The target is an amidohydrolase from Planctomycetota.

Target sequence: MTPEDAVQRCNTILAHAWMVRTFLKHADEVQDNEDMLDVPRTLYDSIRAVEPAYQRGDHADYLRRLKGKLPKLRRAAEHFAAHFRDFSPHTNFEMADLSLRGVVRELEEVFSALALPPG

Starting binder sequence: MKKKINEKELEEFVEILKELEKEMMELAKKFGYGPYTKFLFEAFGIIFKEAIEALKEGDIDGFFFYVRYFFAFIKRLRRFV

This is the structural model for those sequences.
């Protein structure tokens, strides 16, 4: 996988993360729980952190910055998974959990693929 | 970055939004309705509104940020149909 391919892949994965962030930001149940507000904030911060490098076409800087955000993204996904049922039984939050876990898994797959030599 | 847009640019931006809406509607037909599709439509609707607000405020960089992410998300969904 080339750095350019990885950036394009990550960009599509982060588009899904942006949808999740937007849903959670506007959900009353999340707004009423300051601990949970860290989840959409972490998504927002991670996505915005790579935007300048994306605009410059600096694939290495994009990937380095995003890789640095992965531990925080993973913790946010785990935190949401552990707690979302505390405020809501609604299927939308279960789907947000599945989506968020999928985002983290796929990002980790990209960085694992970047660590492998090209065939 | 905020700048004045001319009428031709505005028409182009409106056409971009129309194409996004059309593509999302086509994907919705292929996915069918269920809890996941409902979640995605609610989130999409909020983001679509945010893109329109950016355009109304003259925040063209913000508008294109949202548009780029919409296209990327649609591209991601098309892989499942």
């Amino acid at each position: 996988m080339t750095p350019e391919d990885a950036v394009q892949r990550c960009n599509t994965i982060l588009a899904h993360a942006w949808m999740v962030r937007t849903f959670l930001k506007h959900a009353d149940e999340v707004q009423d729980n300051e601990d949970m507000l860290d989840v959409p904030r972490t998504l927002y911060d991670s996505i915005r952190a790579v935007e300048p490098a994306y605009q410059r076409g600096d694939h290495a800087d994009y990937l380095r910055r995003l890789k640095g955000k992965l531990p925080k993204l993973r913790r946010a996904a785990e935190h949401f998974a552990a707690h979302f049922r505390d405020f809501s039984p609604h299927t939308n939050f279960e789907m947000a959990d599945l989506s968020l876990r999928g985002v983290v898994r796929e990002l980790e797959e990209v960085f694992s693929a970047l660590a492998l030599p090209p065939g | 970055m905020k700048k004045k847009i001319n009428e031709k640019e505005l028409e182009e931006f409106v056409e971009i939004l129309k194409e996004l809406e059309k593509e999302m509607m086509e994907l919705a037909k292929k996915f069918g309705y269920g809890p996941y599709t409902k979640f995605l439509f609610e989130a999409f609707g909020i983001i679509f509104k945010e893109a329109i607000e950016a355009l109304k405020e003259g925040d063209i960089d913000g508008f294109f940020f949202y548009v780029r992410y919409f296209f990327a998300f649609i591209k991601r969904l098309r892989r499942f149909v």

All structures and effects described here are computed predictions, not measurements.

The first variant changes Glu50 to Arg in the binder's second helix, where the glutamate only grazes target Arg21, Thr22 and His26. It is expected to be a weaker binder than the starting design. No reliable bound arrangement emerges, so its contacts are unknown, but a positive charge near target Arg21 could be repelled.

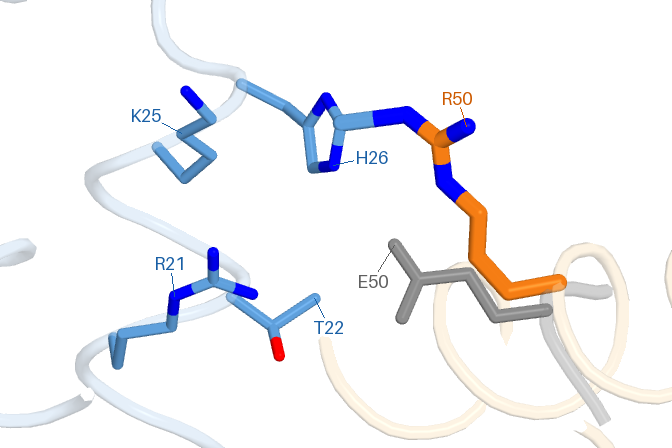
Glu50 to Arg near target Arg21, Thr22, Lys25 and His26, with the old side chain gray, the new one orange and target residues blue. Each close-up shows one of several predicted models, with close polar atoms joined by dashes; the text goes by what most predictions agree on, which may be fewer bonds.

In the binder's third helix, Arg68 to Trp replaces a residue that forms a salt bridge with target Glu51, hydrogen-bonds to Asn11 and rests against Tyr54. The calculation disfavors it. The model cannot place this variant with confidence; tryptophan has no charge to pair with Glu51, which may be the cost.

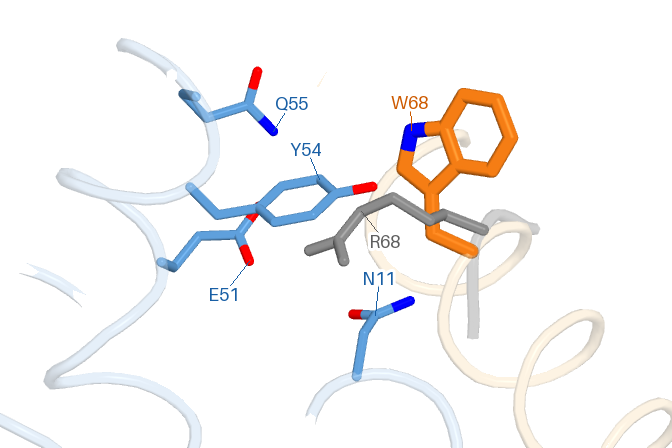
Arg68 to Trp, overlaid on the earlier complex, with target Asn11, Glu51, Tyr54 and Gln55.

Phe65 to Asp, Tyr69 to Met and Ala72 to Leu come together in the third helix. Phe65 lies against target Trp18, Arg48 and Glu51, Tyr69 against Leu14, Ala15, Trp18 and Ile47, and Ala72 against Thr12. The combination underperforms in silico, and its position on the target is uncertain. Losing two aromatic rings around Trp18 is a plausible cause, though no single substitution can be blamed.

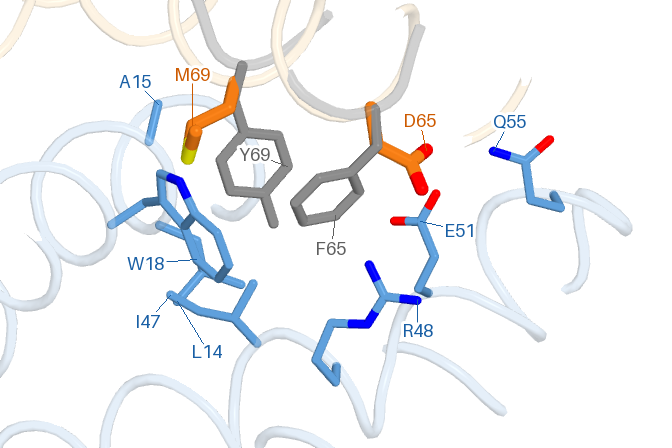
Tyr69 to Met and Phe65 to Asp, overlaid on the earlier complex, around target Trp18, Ile47 and Glu51.

Arg76 to Asn alters a third-helix residue that touches target Thr12, hydrogen-bonds to His16 and pairs with Glu106, while sitting near the like charge of Arg9. This is predicted to diminish binding. No dependable complex results, but asparagine is probably too short to span His16 and Glu106.

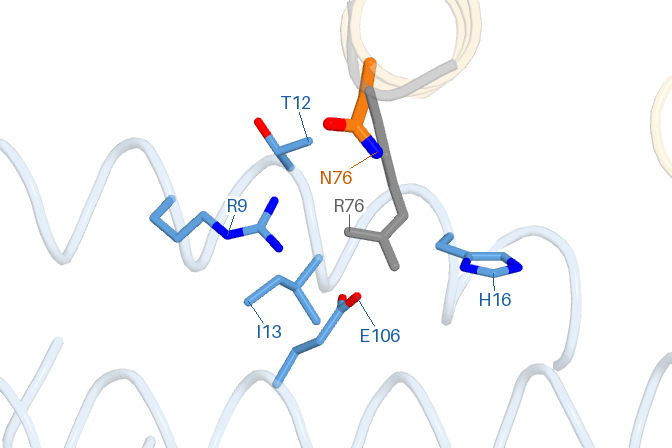
Arg76 to Asn among target Arg9, Thr12, Ile13, His16 and Glu106.

Leu40 to Asn, in the second helix, swaps a side chain that just brushes target His16 and Met19. Predicted binding is about unchanged, and the starting design remains the current lead. Asn40 still skims His16. Binder Tyr36 loses its hydrogen bond to that histidine, while binder Arg76 and Arg79 no longer sit close to target Arg9, so the effects may cancel.

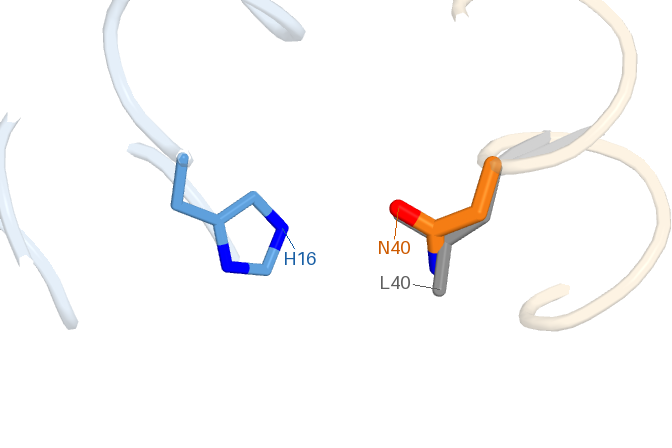
Leu40 to Asn beside target His16.

Phe73 to Arg exchanges a third-helix ring that covers target Ala15, His16 and Met19. The variant is expected to bind more weakly. Its placement is unresolved, though a long, charged side chain may be hard to bury on this partly nonpolar patch.

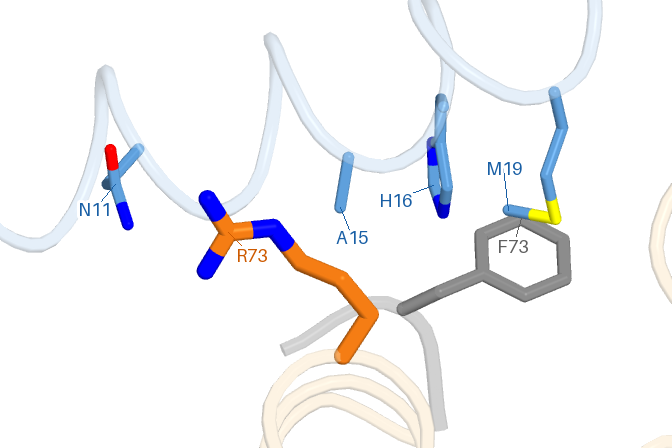
Phe73 to Arg with target Asn11, Ala15, His16 and Met19.

In the second helix, Glu42 to Gln modifies a residue that hydrogen-bonds to target Asn92. This variant outperforms the starting design in silico and becomes the current lead. Gln42 keeps the hydrogen bond and adds contact with target Phe23. A neutral amide likely settles beside that ring more easily than a carboxylate, which is costly to strip of water.

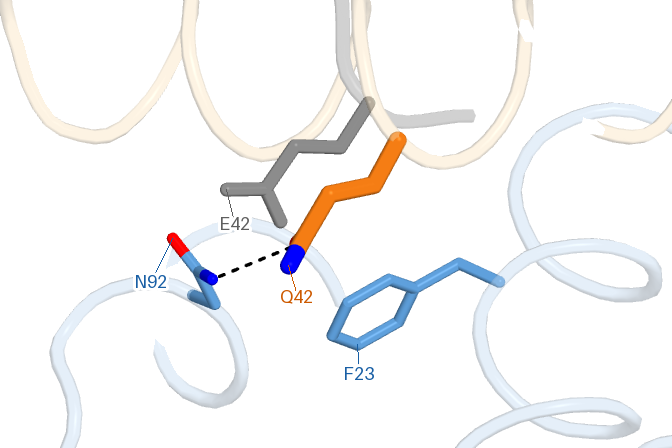
Glu42 to Gln between target Phe23 and Asn92.

Ala72 to Gly removes the binder methyl group that touches target Thr12. The calculation strongly disfavors it and offers no trustworthy pose. Glycine gives up that contact surface and can loosen a helix, either of which might matter with the present neighboring side chains.

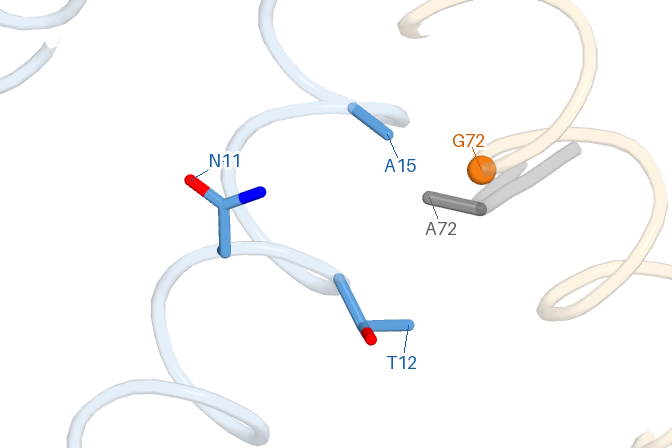
Ala72 to Gly near target Asn11, Thr12 and Ala15.

Another variant combines Tyr36 to Arg, Ala43 to Leu and Phe73 to Gln. In the second helix, Tyr36 hydrogen-bonds to target His16 and leans on Met95, and Ala43 meets Met19; Phe73 covers Ala15, His16 and Met19. The result is expected to be a much weaker binder. Without a credible complex the cause is unclear, but all three substitutions disturb the surroundings of His16 and Met19.

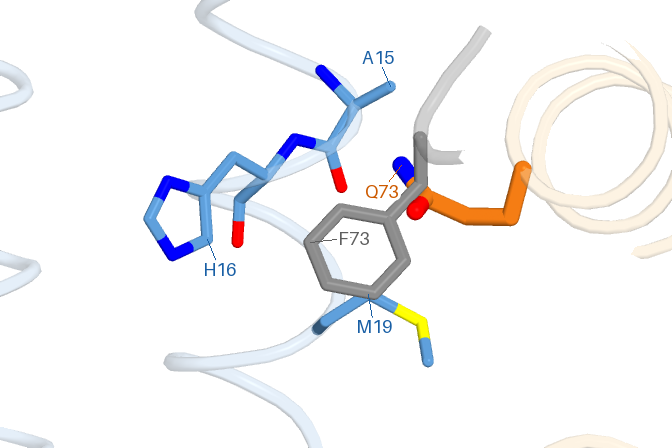
Phe73 to Gln with target Ala15, His16 and Met19.

Phe64 to Lys changes a third-helix position with no consistent target contact. The calculation is indifferent, and the current lead stays. Lys64 also makes no lasting contact, which probably explains why. Small gains elsewhere, binder Pro35 on target Met95 and binder Arg76 on target Thr12, bring no evident benefit.

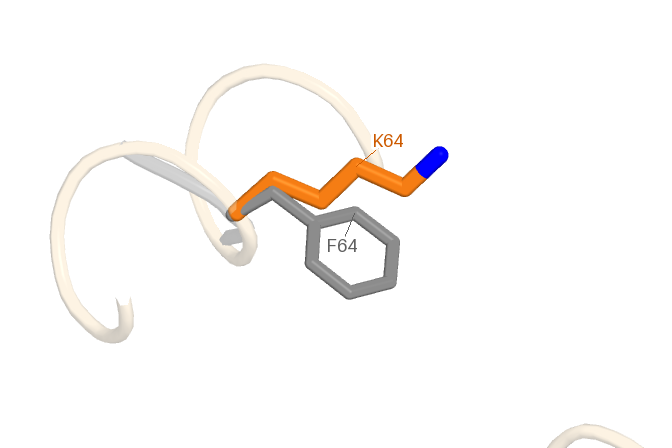
Phe64 to Lys, with no target residue near enough to draw.

Phe39 to Gln, Phe65 to Ile and Tyr66 to Trp are tried together. Phe39, in the second helix, nestles among target Val20, Phe23, Met95 and Ala96. Phe65 touches target Trp18, Ile47, Arg48 and Glu51, and Tyr66 also touches Trp18. This set is predicted to diminish binding sharply, and no convincing arrangement is found. Making Phe39 polar and shrinking Phe65 could weaken two separate patches, but their shares cannot be told apart.

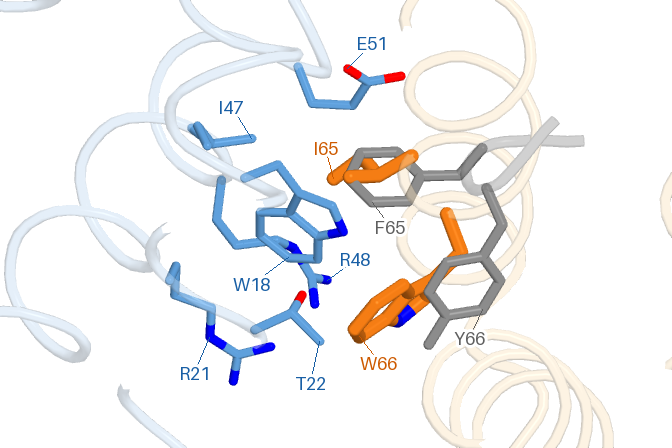
Phe65 to Ile and Tyr66 to Trp around target Trp18, Ile47, Arg48 and Glu51.

Tyr36 to Arg and Phe73 to Gln return, now with Gln42 to Tyr. The outgoing residues contact target His16 and Met95 (Tyr36), Ala15, His16 and Met19 (Phe73), and Phe23 and Asn92 (Gln42). The variant underperforms the current lead in silico. Arg36 retains Met95 and Tyr42 retains Phe23, but both positions lose their hydrogen bonds, as does binder Arg76 with His16. Gln73 touches Met19 and makes its own hydrogen bond to His16, apparently too little compensation.

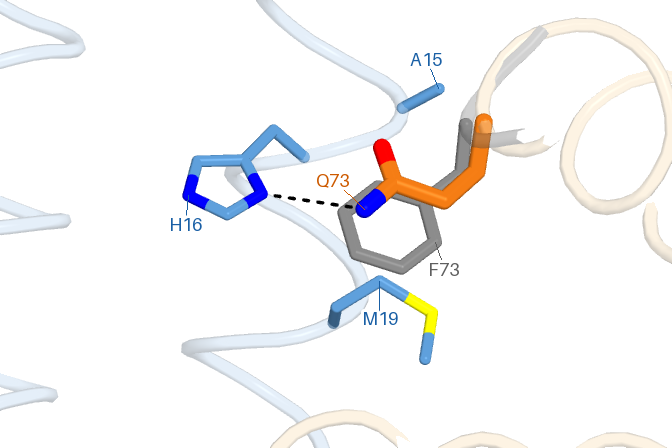
Phe73 to Gln facing target Ala15, His16 and Met19.

Ala72 to Gly, Phe73 to Gln and Arg76 to Tyr remodel one stretch of the third helix. Beforehand, Ala72 touches target Thr12, Phe73 covers Ala15, His16 and Met19, and Arg76 engages His16 and Glu106 close to Arg9. The trio is predicted to boost binding greatly, and all three enter the current lead.

Tyr76 lies across target Thr12, Ile13, His16 and Glu106 and hydrogen-bonds to Glu106, with no positive charge to oppose Arg9. Gln73 hydrogen-bonds to His16 and touches Met19, while Gly72 only skims Thr12 and Ala15. Binder Pro35, Phe39 and Lys75 gain contacts with target Met95, Ser99 and Thr12, respectively. Gly72 fared badly alone and Gln73 in other combinations, so context seems decisive: smaller neighbors may let the tyrosine settle in. Tyr76 is never tested alone, so the credit belongs to the group.

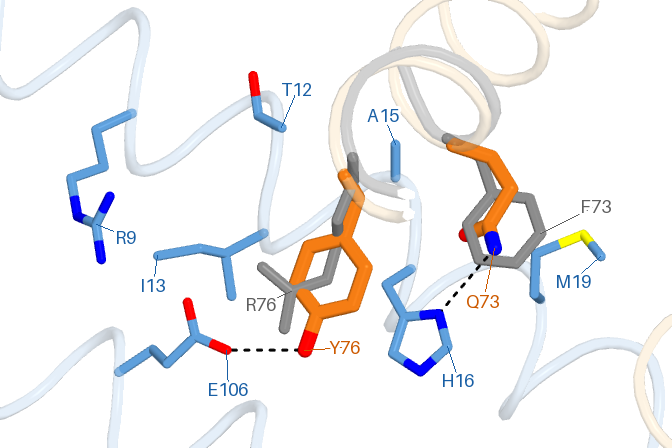
Arg76 to Tyr and Phe73 to Gln with target Thr12, Ile13, His16, Met19 and Glu106.

Ala43 to Leu, on its own, enlarges the small binder side chain facing target Met19. It is expected to make a far weaker binder. Leu43 reaches both Met19 and Phe23, and binder Tyr36 gains a hydrogen bond to target Ser99. However, binder Phe39 loses target Val20 and Ser99, and Gln42 loses Phe23. The extra bulk probably displaces its neighbors, which may also have hurt the earlier combination containing Leu43.

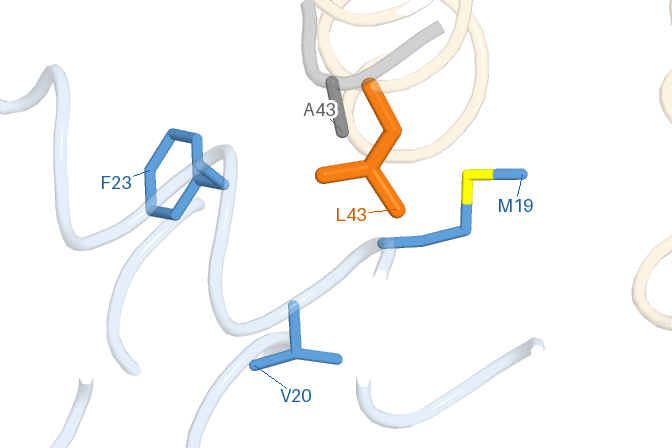
Ala43 to Leu against target Met19, Val20 and Phe23.

Tyr36 to Glu, Ile46 to Leu and Lys75 to Glu span the second and third helices. Tyr36 rests on target Met95, Ile46 on Thr22 and His26, and Lys75 on Thr12. This combination is disfavored by the calculation. Leu46 and Glu75 preserve their contacts, and Gln73 gains target Ala15, but Glu36 only grazes Thr91 and Met95, and binder Pro35 and Phe39 lose contacts nearby. Removal of the Tyr36 ring is a likely, though unisolated, cause.

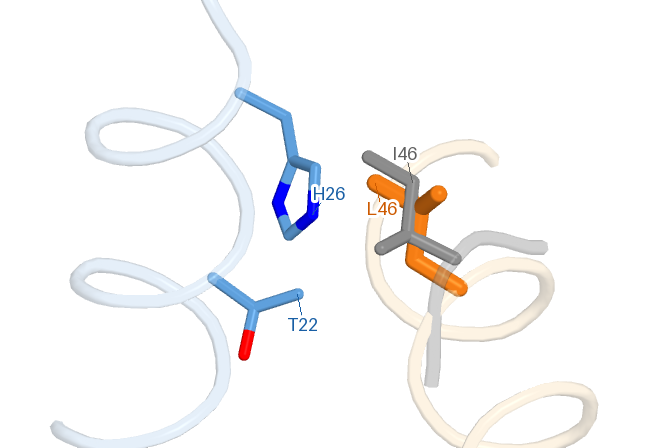
Ile46 to Leu beside target Thr22 and His26.

Gln73 to Ser shortens the binder residue that hydrogen-bonds to target His16 and touches Met19. The variant is expected to be a stronger binder and takes over as the current lead. Ser73 keeps the His16 bond and leaves Met19, which binder Phe39 and Leu40 now reach, while Tyr36 gains a hydrogen bond to target Ser99. Although Pro35 loses target Thr91 and Phe39 loses Val20 and Ser99, the compact serine seems to supply the polar contact while leaving Met19 to nonpolar partners.

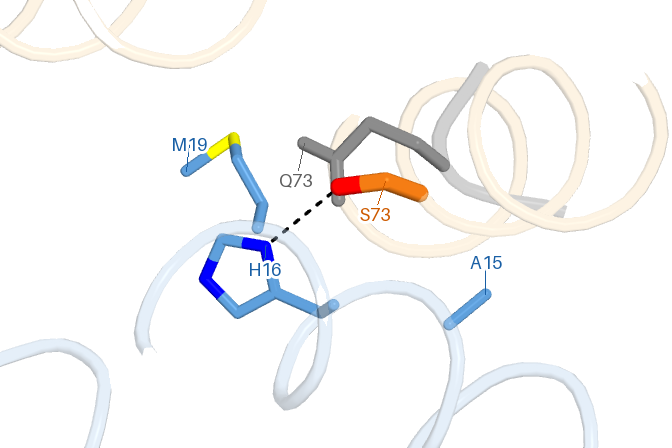
Gln73 to Ser with target Ala15, His16 and Met19.

Lys75 to Asn trims a third-helix side chain resting on target Thr12. It performs about equally in silico, so Lys75 stays. Asn75 makes only glancing contact with Thr12, suggesting that this interaction contributes little.

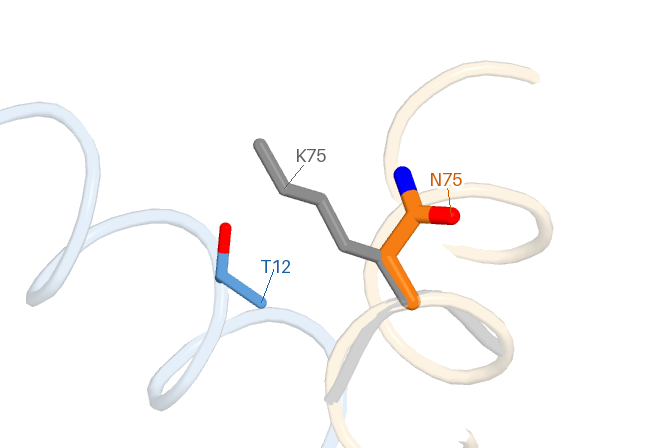
Lys75 to Asn next to target Thr12.

The best design overall carries Glu42 to Gln, Ala72 to Gly, Phe73 to Ser and Arg76 to Tyr. It has a confidently modelled interface and is predicted to bind much more strongly than the starting design.

Final binder sequence: MKKKINEKELEEFVEILKELEKEMMELAKKFGYGPYTKFLFQAFGIIFKEAIEALKEGDIDGFFFYVRYFFGSIKYLRRFV

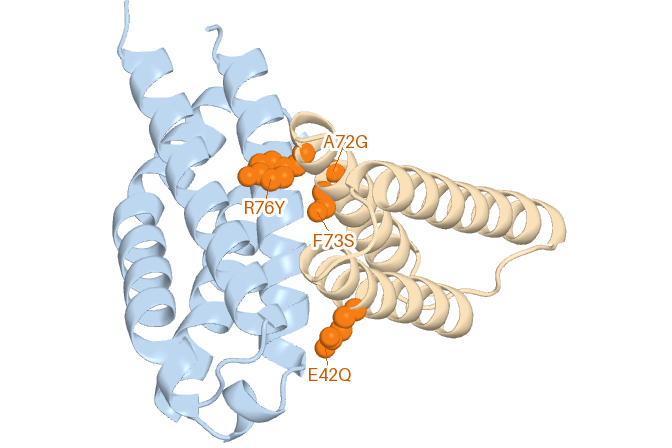
The final complex, with the target pale blue, the binder pale orange and side chains that differ from the start as orange spheres.

On this target, the predictions favor a nonpolar core edged with well-placed polar groups. Binder Phe39 sits among target Met19, Phe23, Met95 and Ala96, binder Ile46 and Ile47 cover target Thr22, and binder Phe65 and Tyr69 flank target Trp18. Those rings, like Tyr36, appear worth keeping, though they were replaced only in combinations. Around the core, the calculations prefer neutral Gln42 by target Phe23 and Asn92, Arg68 paired with target Glu51, and small, polar Ser73 at target His16. With Gly72 and a smaller residue at 73, they favor Tyr76 reaching from target Thr12 to Glu106.

Binder positions 40, 64 and 75 tolerate the substitutions tried. The predictions argue against leucine's bulk at 43, arginine at 50 or 73, tryptophan at 68, short asparagine at 76, and glycine at 72 without the accompanying changes at 73 and 76.